Mutating a nanobody against an ABM domain-containing protein from Thalassotalea

The target, an ABM domain-containing protein from Thalassotalea: MIHRVNQFYAADNQAQSLKEFFQELVDYINNSEGCMGCQLLQDEQDDSHFVILEQWQTKEAHQASLNQYPADKMQAAMPLFGKPPEGDYYTLIKE

The starting nanobody: EVQLVESGGGLVQPGGSLRLSCVGSGRLGSILFMGWYRQAPGQEPEFLARIDTKGTTDYADSVKGRFTISRDLAKSTVYLQMDYLKPEDTAVYYCNALLQSTLQYAWGQGTQVTVSS

A model of the two together, with the target as the first chain:
Amino acid sequence: MIHRVNQFYAADNQAQSLKEFFQELVDYINNSEGCMGCQLLQDEQDDSHFVILEQWQTKEAHQASLNQYPADKMQAAMPLFGKPPEGDYYTLIKE
Amino acid sequence: EVQLVESGGGLVQPGGSLRLSCVGSGRLGSILFMGWYRQAPGQEPEFLARIDTKGTTDYADSVKGRFTISRDLAKSTVYLQMDYLKPEDTAVYYCNALLQSTLQYAWGQGTQVTVSS
Repeated sequence: MIHRVNQFYAADNQAQSLKEFFQELVDYINNSEGCMGCQLLQDEQDDSHFVILEQWQTKEAHQASLNQYPADKMQAAMPLFGKPPEGDYYTLIKE
Repeated sequence: EVQLVESGGGLVQPGGSLRLSCVGSGRLGSILFMGWYRQAPGQEPEFLARIDTKGTTDYADSVKGRFTISRDLAKSTVYLQMDYLKPEDTAVYYCNALLQSTLQYAWGQGTQVTVSS
């Protein structure tokens, strides 16, 4: 099991639109092969700041799922981001 | 593994031009866009330009009209044509690509551009 942690910021006045896009993306991820869980978080003090927490059987399952998401939908969402996305993989040490 | 390699940097006089190239290799998968950033010492990285798979471009106001991004559709290659260069354009220039597989940027090592008389 591997964890993926991604951070995102919405462009000016796009926080609601980005939230709606992420709700759809999280539903897609949760139904993907090898996904063990996915949670969308919004910063309590900054509505434009989002974190997505994902649990995958393997890195390969994560990357395959994201690559299979409809490319036209992903492209259409790019103007909603205010900053470059950031993320990395983490191993679970303790629960 | 993904690699991006920039070339074409150097020393140029004010008012001059440079063309930067960036070649991607390795397991790139789907690329949402490629682009250019720059960073002067002690500064945060500054967005300059990006181009998506359909050829749609976006530019920072600071370089609009002077810089032109383009790509080779047959290759994972992006270019930055920089005209009317000013001393304020002196920085390390980085190529990047947003990979759909991770929603994360891959970055090149950077190429130095120095604009000085």

The site combined a helical face of the target, including Gln63, Leu66, Met74 and Met78, with strand residues such as Arg4, Phe8 and Gly87 and a loop bearing Pro84. The nanobody met it mainly through CDR1 and CDR3. Numbering ran sequentially along each chain, with no antibody scheme. Every structure and binding change was computed, and none was measured. In each step, the mutated residues belonged to the nanobody and the residues they contacted to the target, and the comparison was with the best design so far, the working design.

We began with Leu32→Phe + Ser101→Thr. Leu32, in CDR1, lay against Met74 and Met78 and made a backbone hydrogen bond to Gln75, while Ser101, in CDR3, rested on Gln63. The pair was expected to weaken binding greatly. No reliable complex emerged, and the starting design stayed. Both mutations added bulk, so crowding was a possible cause.

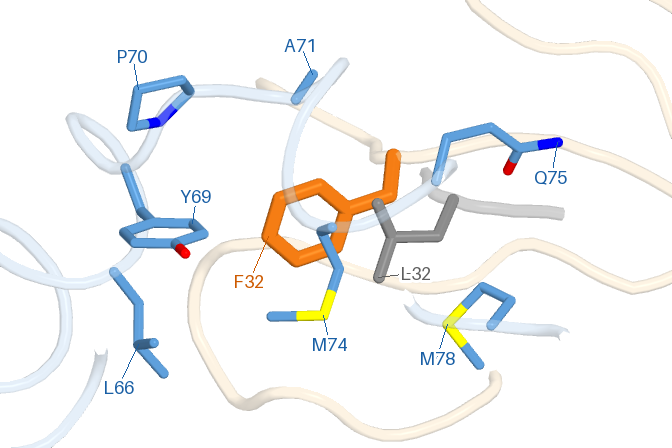
Leu32→Phe near Met74, Gln75 and Met78, with the old side chain gray, the new one orange and target residues blue. Here and below, any dashes link polar atoms that lie close in one sampled model; only those that persist from model to model count as bonds in the text.

Next came Ser30→Arg + Thr102→Ile. Ser30, in CDR1, only grazed Asn67. Thr102, in CDR3, touched Gln63 and bonded to Arg4 through its backbone. The prediction was enhanced binding, and both mutations were carried forward. Arg30 hydrogen-bonded to the backbone of Asn67 and Tyr69 and lay against Ala71, while Ile102 kept the Arg4 bond and added contact with His62. Nearby, the nanobody's Ser101 gained contact with Asn67, and its Leu103 a backbone bond to Asn6. Arginine's reach and isoleucine's larger nonpolar surface could both have helped.

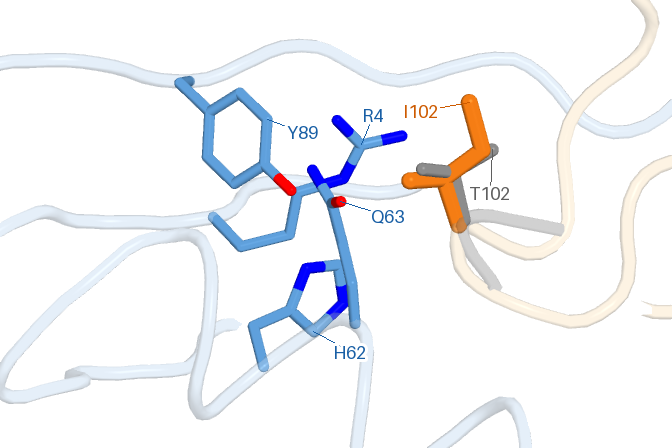
Thr102→Ile among the target's Arg4, His62, Gln63 and Tyr89.

Leu98→Tyr + Leu103→Tyr changed two CDR3 leucines. Leu98 sat on Pro85, and Leu103 on Phe8 and Met74. The mutations sharply compromised predicted affinity. The model could not place this variant with confidence. Leu103 occupied a nonpolar spot between strand and helix, which may have been ill suited to a large ring with a hydroxyl, though either tyrosine could have been responsible.

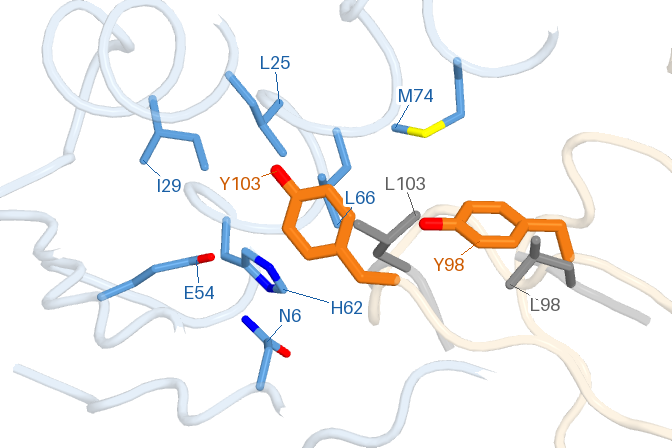
Leu103→Tyr + Leu98→Tyr, with the target's Asn6, Leu25, His62, Leu66 and Met74.

Leu32→Ile + Leu98→Gln altered the contacts with the two methionines and with Pro85, respectively. When they entered the working design, modelled binding declined steeply. The binding mode became uncertain. Isoleucine branches closer to the backbone than leucine, and glutamine is polar, so either might have spoiled a nonpolar fit.

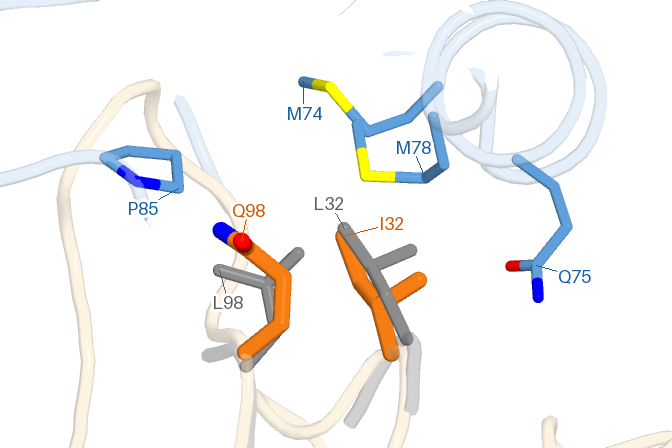
Leu32→Ile + Leu98→Gln, laid onto the earlier pose beside Met74, Gln75, Met78 and Pro85.

Then came Thr53→Ser + Gln104→Ser. Thr53, in CDR2, hardly reached Gln75, whereas Gln104, in CDR3, hydrogen-bonded to Arg4 and the backbone of Gly87. The pair was expected to improve binding, and it joined the working design. Ser53 formed a hydrogen bond to Gln75. Ser104 lost the glutamine's bonds and only brushed Arg4 and the stretch from Pro85 to Gly87. The new bond may have outweighed that loss, or a smaller residue may have let CDR3 settle more comfortably.

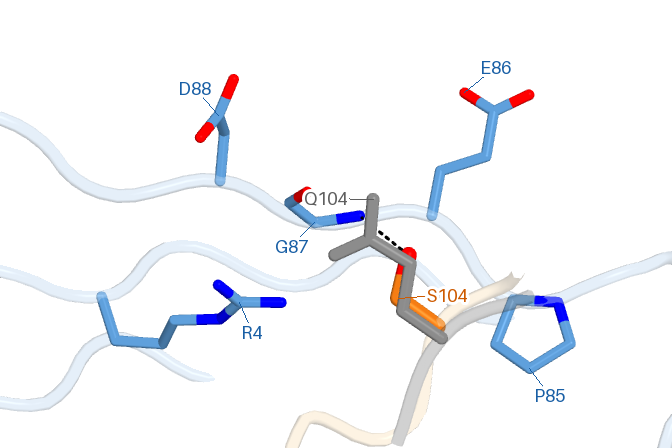
Gln104→Ser beside the target's Arg4, Pro85, Glu86 and Gly87.

In Leu32→Ala + Tyr105→Phe, the old leucine lay on Met74 and Met78, and the old tyrosine, in CDR3, on Pro84. The predicted call was reduced binding. Ala32 kept only faint contact with Gln75 and Met78. Phe105 touched both prolines and made a backbone-to-backbone bond with Pro85, while the nanobody's Leu98 reached Met78 and its Trp107 reached Pro84. These gains apparently could not make up for uncovering the methionines.

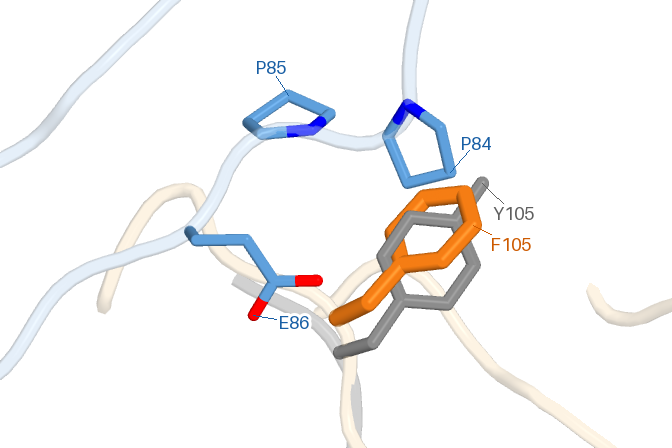
Tyr105→Phe beside the target's Pro84, Pro85 and Glu86.

Gln100→Val + Ser101→Thr changed neighbors in CDR3. Gln100 hydrogen-bonded to the backbone of Leu66 and Tyr69 and lay against Met74, and Ser101 touched Gln63 and Asn67. The mutations severely compromised computed affinity. No dependable arrangement was found. Valine has no amide to make those bonds, an obvious candidate explanation, but threonine at 101 had also appeared in an earlier loss.

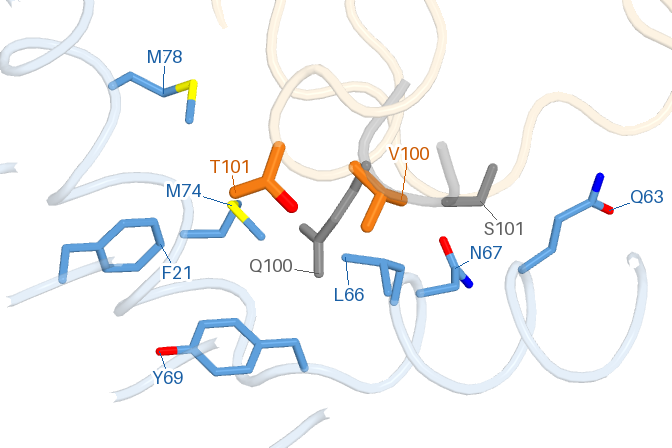
Gln100→Val + Ser101→Thr, laid onto the earlier pose near Gln63, Leu66, Asn67, Tyr69 and Met74.

Leu98→Ile + Ser101→Thr made two conservative changes, one facing Pro85 and the other Gln63 and Asn67. With these introduced, predicted binding fell a long way. The complex was again unresolved. Threonine at 101 had now accompanied a large loss with three different partners, suggesting little room for an extra methyl group against the helix.

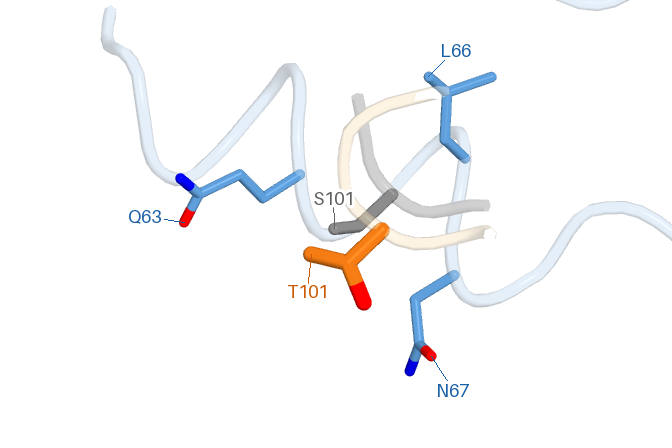
Ser101→Thr beside the target's Gln63, Leu66 and Asn67.

We then looked at Ser101→Arg + Ser104→Tyr. The first serine sat against Gln63 and Asn67, and the second skimmed Arg4 and Pro85 through Gly87. The pair was expected to weaken binding drastically. The model settled on no trustworthy placement. Two much larger side chains may have kept CDR3 from seating between helix and strand.

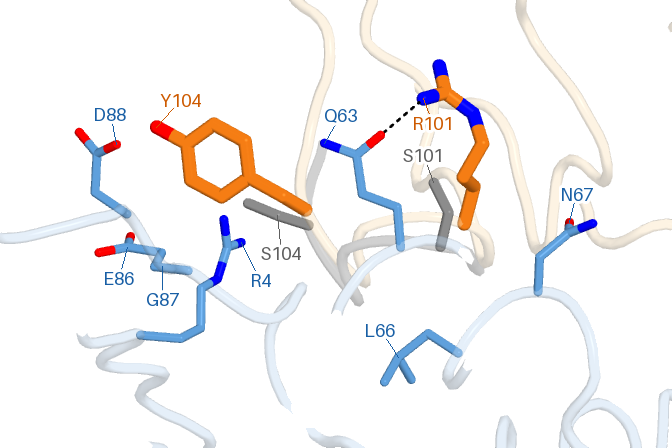
Ser101→Arg + Ser104→Tyr, with the target's Arg4, Gln63, Asn67, Glu86 and Gly87.

Gly29→Arg + Leu32→Val took us back to CDR1, where Gly29 made slight contact with Asn67 and Leu32 covered the methionines. Here the prediction was greatly reduced binding. There was no credible complex to inspect. Valine is shorter than leucine and differently branched, and losing glycine can restrict a loop's shape, so both were plausible causes.

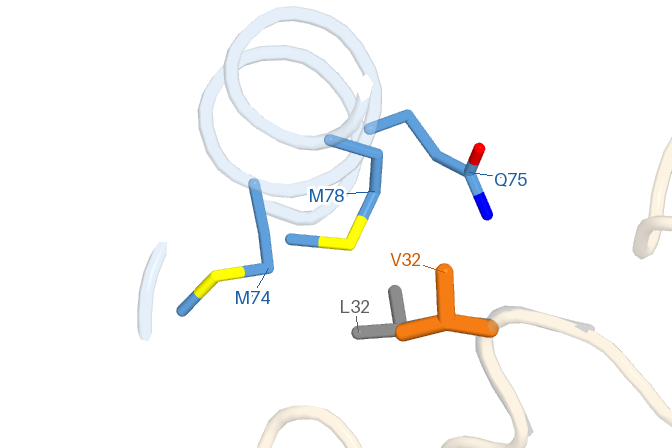
Leu32→Val, laid onto the earlier pose beside Met74, Gln75 and Met78.

Phe33→Arg + Ser104→Asp introduced two charges. Phe33, in CDR1, rested on Met78, and Ser104 lay loosely near Arg4 and Glu86. The mutations compromised predicted affinity. Arg33 only grazed Met78 and Pro84, and Asp104 formed no salt bridge with Arg4. The nanobody's Ile102 and Leu103 also lost their backbone bonds to Asn6. Giving up both the aromatic contact and those bonds probably accounted for the decline.

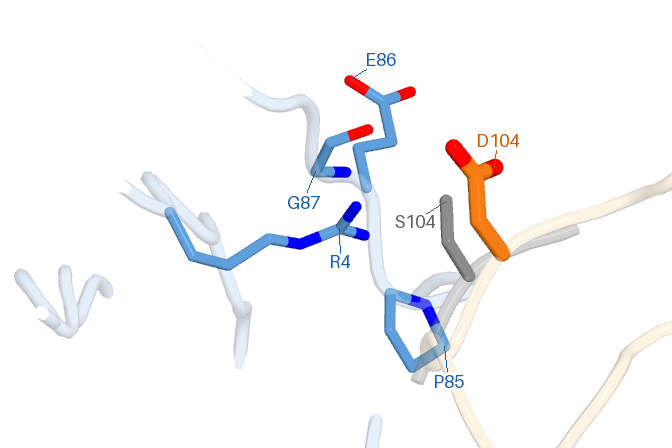
Ser104→Asp beside the target's Arg4, Pro85, Glu86 and Gly87.

Leu98→Ile + Tyr105→Asp changed the residues lying on Pro85 and Pro84, respectively. When they were introduced, modelled binding held about steady, and the working design was kept. Ile98 touched both prolines, while Asp105 traded the Pro84 contact for a backbone bond with Pro85. The tyrosine ring thus seemed dispensable. Isoleucine at 98 was tolerated here, which strengthened the suspicion that threonine at 101 had caused their earlier joint loss.

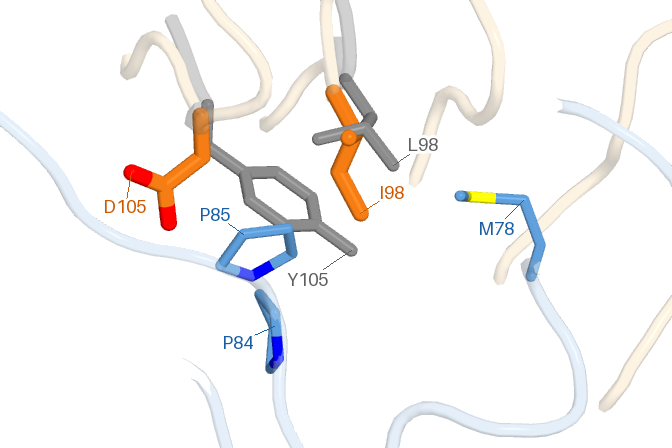
Leu98→Ile + Tyr105→Asp near the target's Met78, Pro84 and Pro85.

Next was Leu103→Asn + Tyr105→His. Leu103 nestled among Phe8, Leu66 and Met74, with its backbone bonded to Asn6, and Tyr105 lay on Pro84. The pair was expected to weaken binding severely. No convincing complex was obtained. Since position 105 had accepted even aspartate, the likelier cause was a polar amide among nonpolar neighbors at 103.

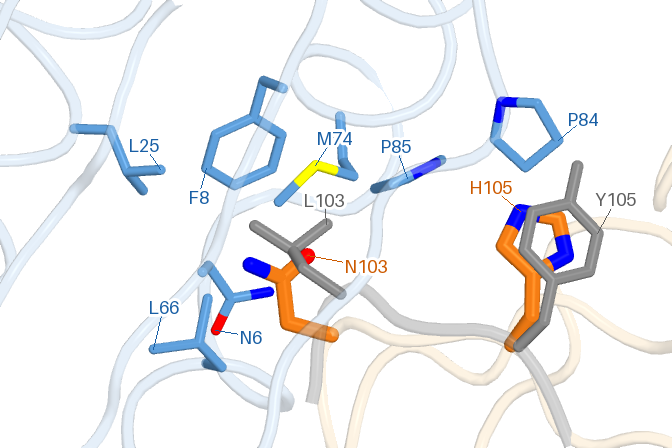
Leu103→Asn + Tyr105→His, laid onto the earlier pose near Phe8, Leu66, Met74, Pro84 and Pro85.

Leu103→Asp + Ser104→Trp replaced that same leucine and the serine lying lightly along Pro85 to Gly87. The predicted call was a large reduction in binding. The nanobody's position was left in doubt. Burying a charge beside Phe8 and Met74 would be costly, and tryptophan may also have been too large for position 104.

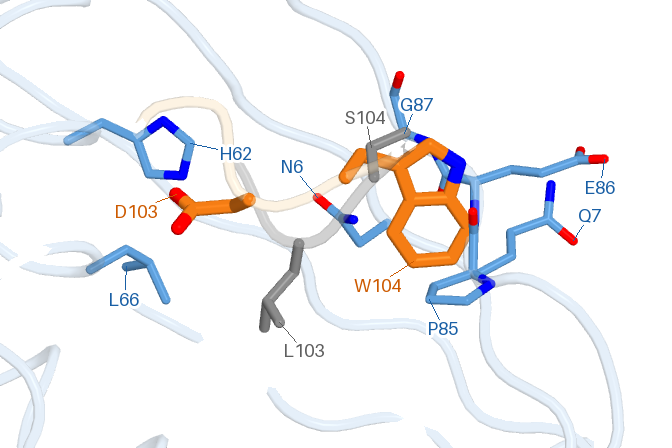
Leu103→Asp + Ser104→Trp, laid onto the earlier pose near Asn6, Leu66, Glu86 and Gly87.

We moved to Leu98→Tyr + Ile102→Val. Leu98 touched Pro85, and Ile102 lay against His62 and Gln63 with backbone bonds to Arg4 and Asn6. These mutations heavily compromised computed affinity. Yet Val102 kept all those partners, and Tyr98 added Met78 to its Pro85 contact. The contacts did not explain the loss.

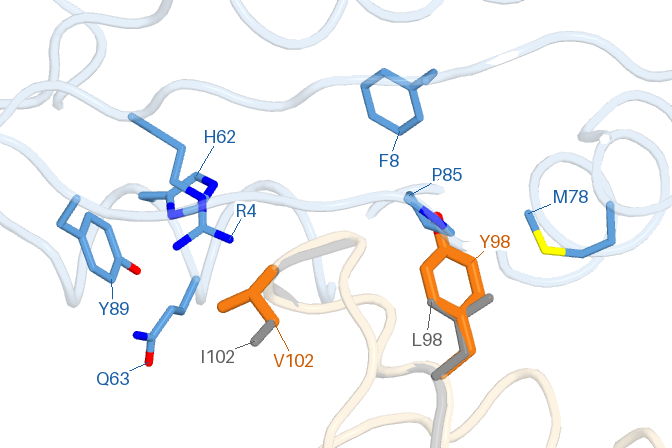
Ile102→Val + Leu98→Tyr, with the target's Arg4, His62, Gln63, Met78 and Pro85.

Leu32→Phe + Leu103→Tyr put rings in place of two leucines that shared Met74, with Leu32 also touching Met78 and Leu103 touching Phe8 and Leu66. With both in the working design, predicted binding dropped sharply. The model offered no reliable structure. Each mutation had appeared in a large loss before, consistent with a surface that suited leucine better than a rigid ring.

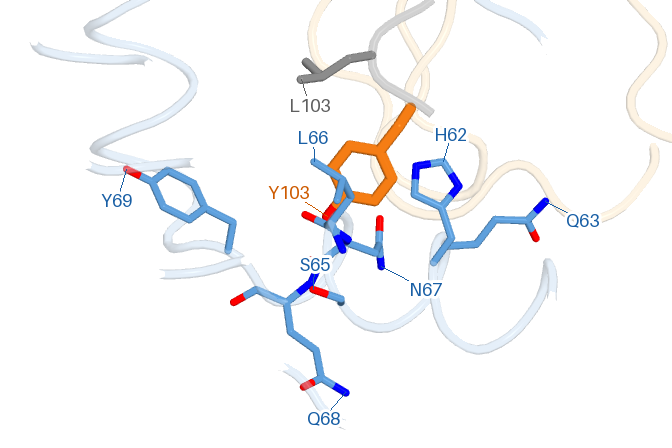
Leu103→Tyr, laid onto the earlier pose near His62, Gln63, Leu66 and Tyr69.

Then came Phe33→Tyr + Tyr105→Arg, where the old rings rested on Met78 and Pro84, respectively. The pair was expected to improve binding greatly, and both mutations were kept. Tyr33 preserved the Met78 contact. Arg105 still lay against Pro84 and added a salt bridge with Glu86. Arginine's long stem can cover a proline while its charged tip reaches an acid, which made this the most visible explanation, although the share due to Tyr33 was not isolated.

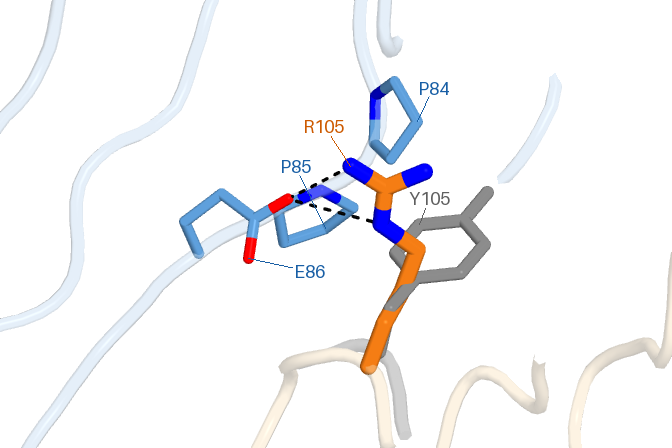
Tyr105→Arg beside the target's Pro84, Pro85 and Glu86.

That step gave the best design overall, with a confidently modelled interface and far better predicted binding than the start. It carried Ser30→Arg + Phe33→Tyr + Thr53→Ser + Thr102→Ile + Gln104→Ser + Tyr105→Arg, and in this complex Ser104 hydrogen-bonded to Arg4 and touched Glu86.

Its sequence was: EVQLVESGGGLVQPGGSLRLSCVGSGRLGRILYMGWYRQAPGQEPEFLARIDSKGTTDYADSVKGRFTISRDLAKSTVYLQMDYLKPEDTAVYYCNALLQSILSRAWGQGTQVTVSS

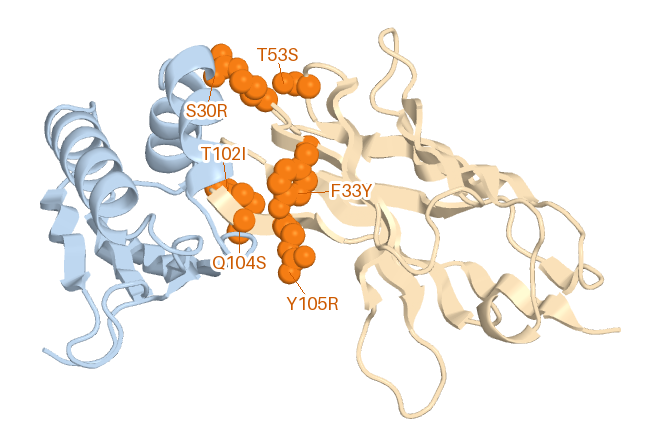
The whole final complex, with the target pale blue, the nanobody pale orange and side chains that differ from the start as orange spheres.

So what did this target want? Because mutations came in pairs, each preference was an inference. The predictions favored a nonpolar center, with nanobody leucines at 32 and 103 and an aromatic ring at 33 covering the target's Phe8, Leu66, Met74 and Met78. They favored leucine or isoleucine at 98 against Pro85, and isoleucine at 102 against His62 and Gln63, with the CDR3 backbone bonded to Arg4 and Asn6.

Around that center, they favored polar side chains on the nanobody: Arg30 and Gln100 reaching exposed target backbone at Leu66, Asn67 and Tyr69, Ser53 meeting Gln75, and Arg105 pairing with Glu86. Small serines suited 101 and 104. The predictions argued against replacing either central leucine, above all with a polar or charged residue at 103, and against added bulk at 101 or 104, tyrosine or glutamine at 98, and giving up the ring at 33.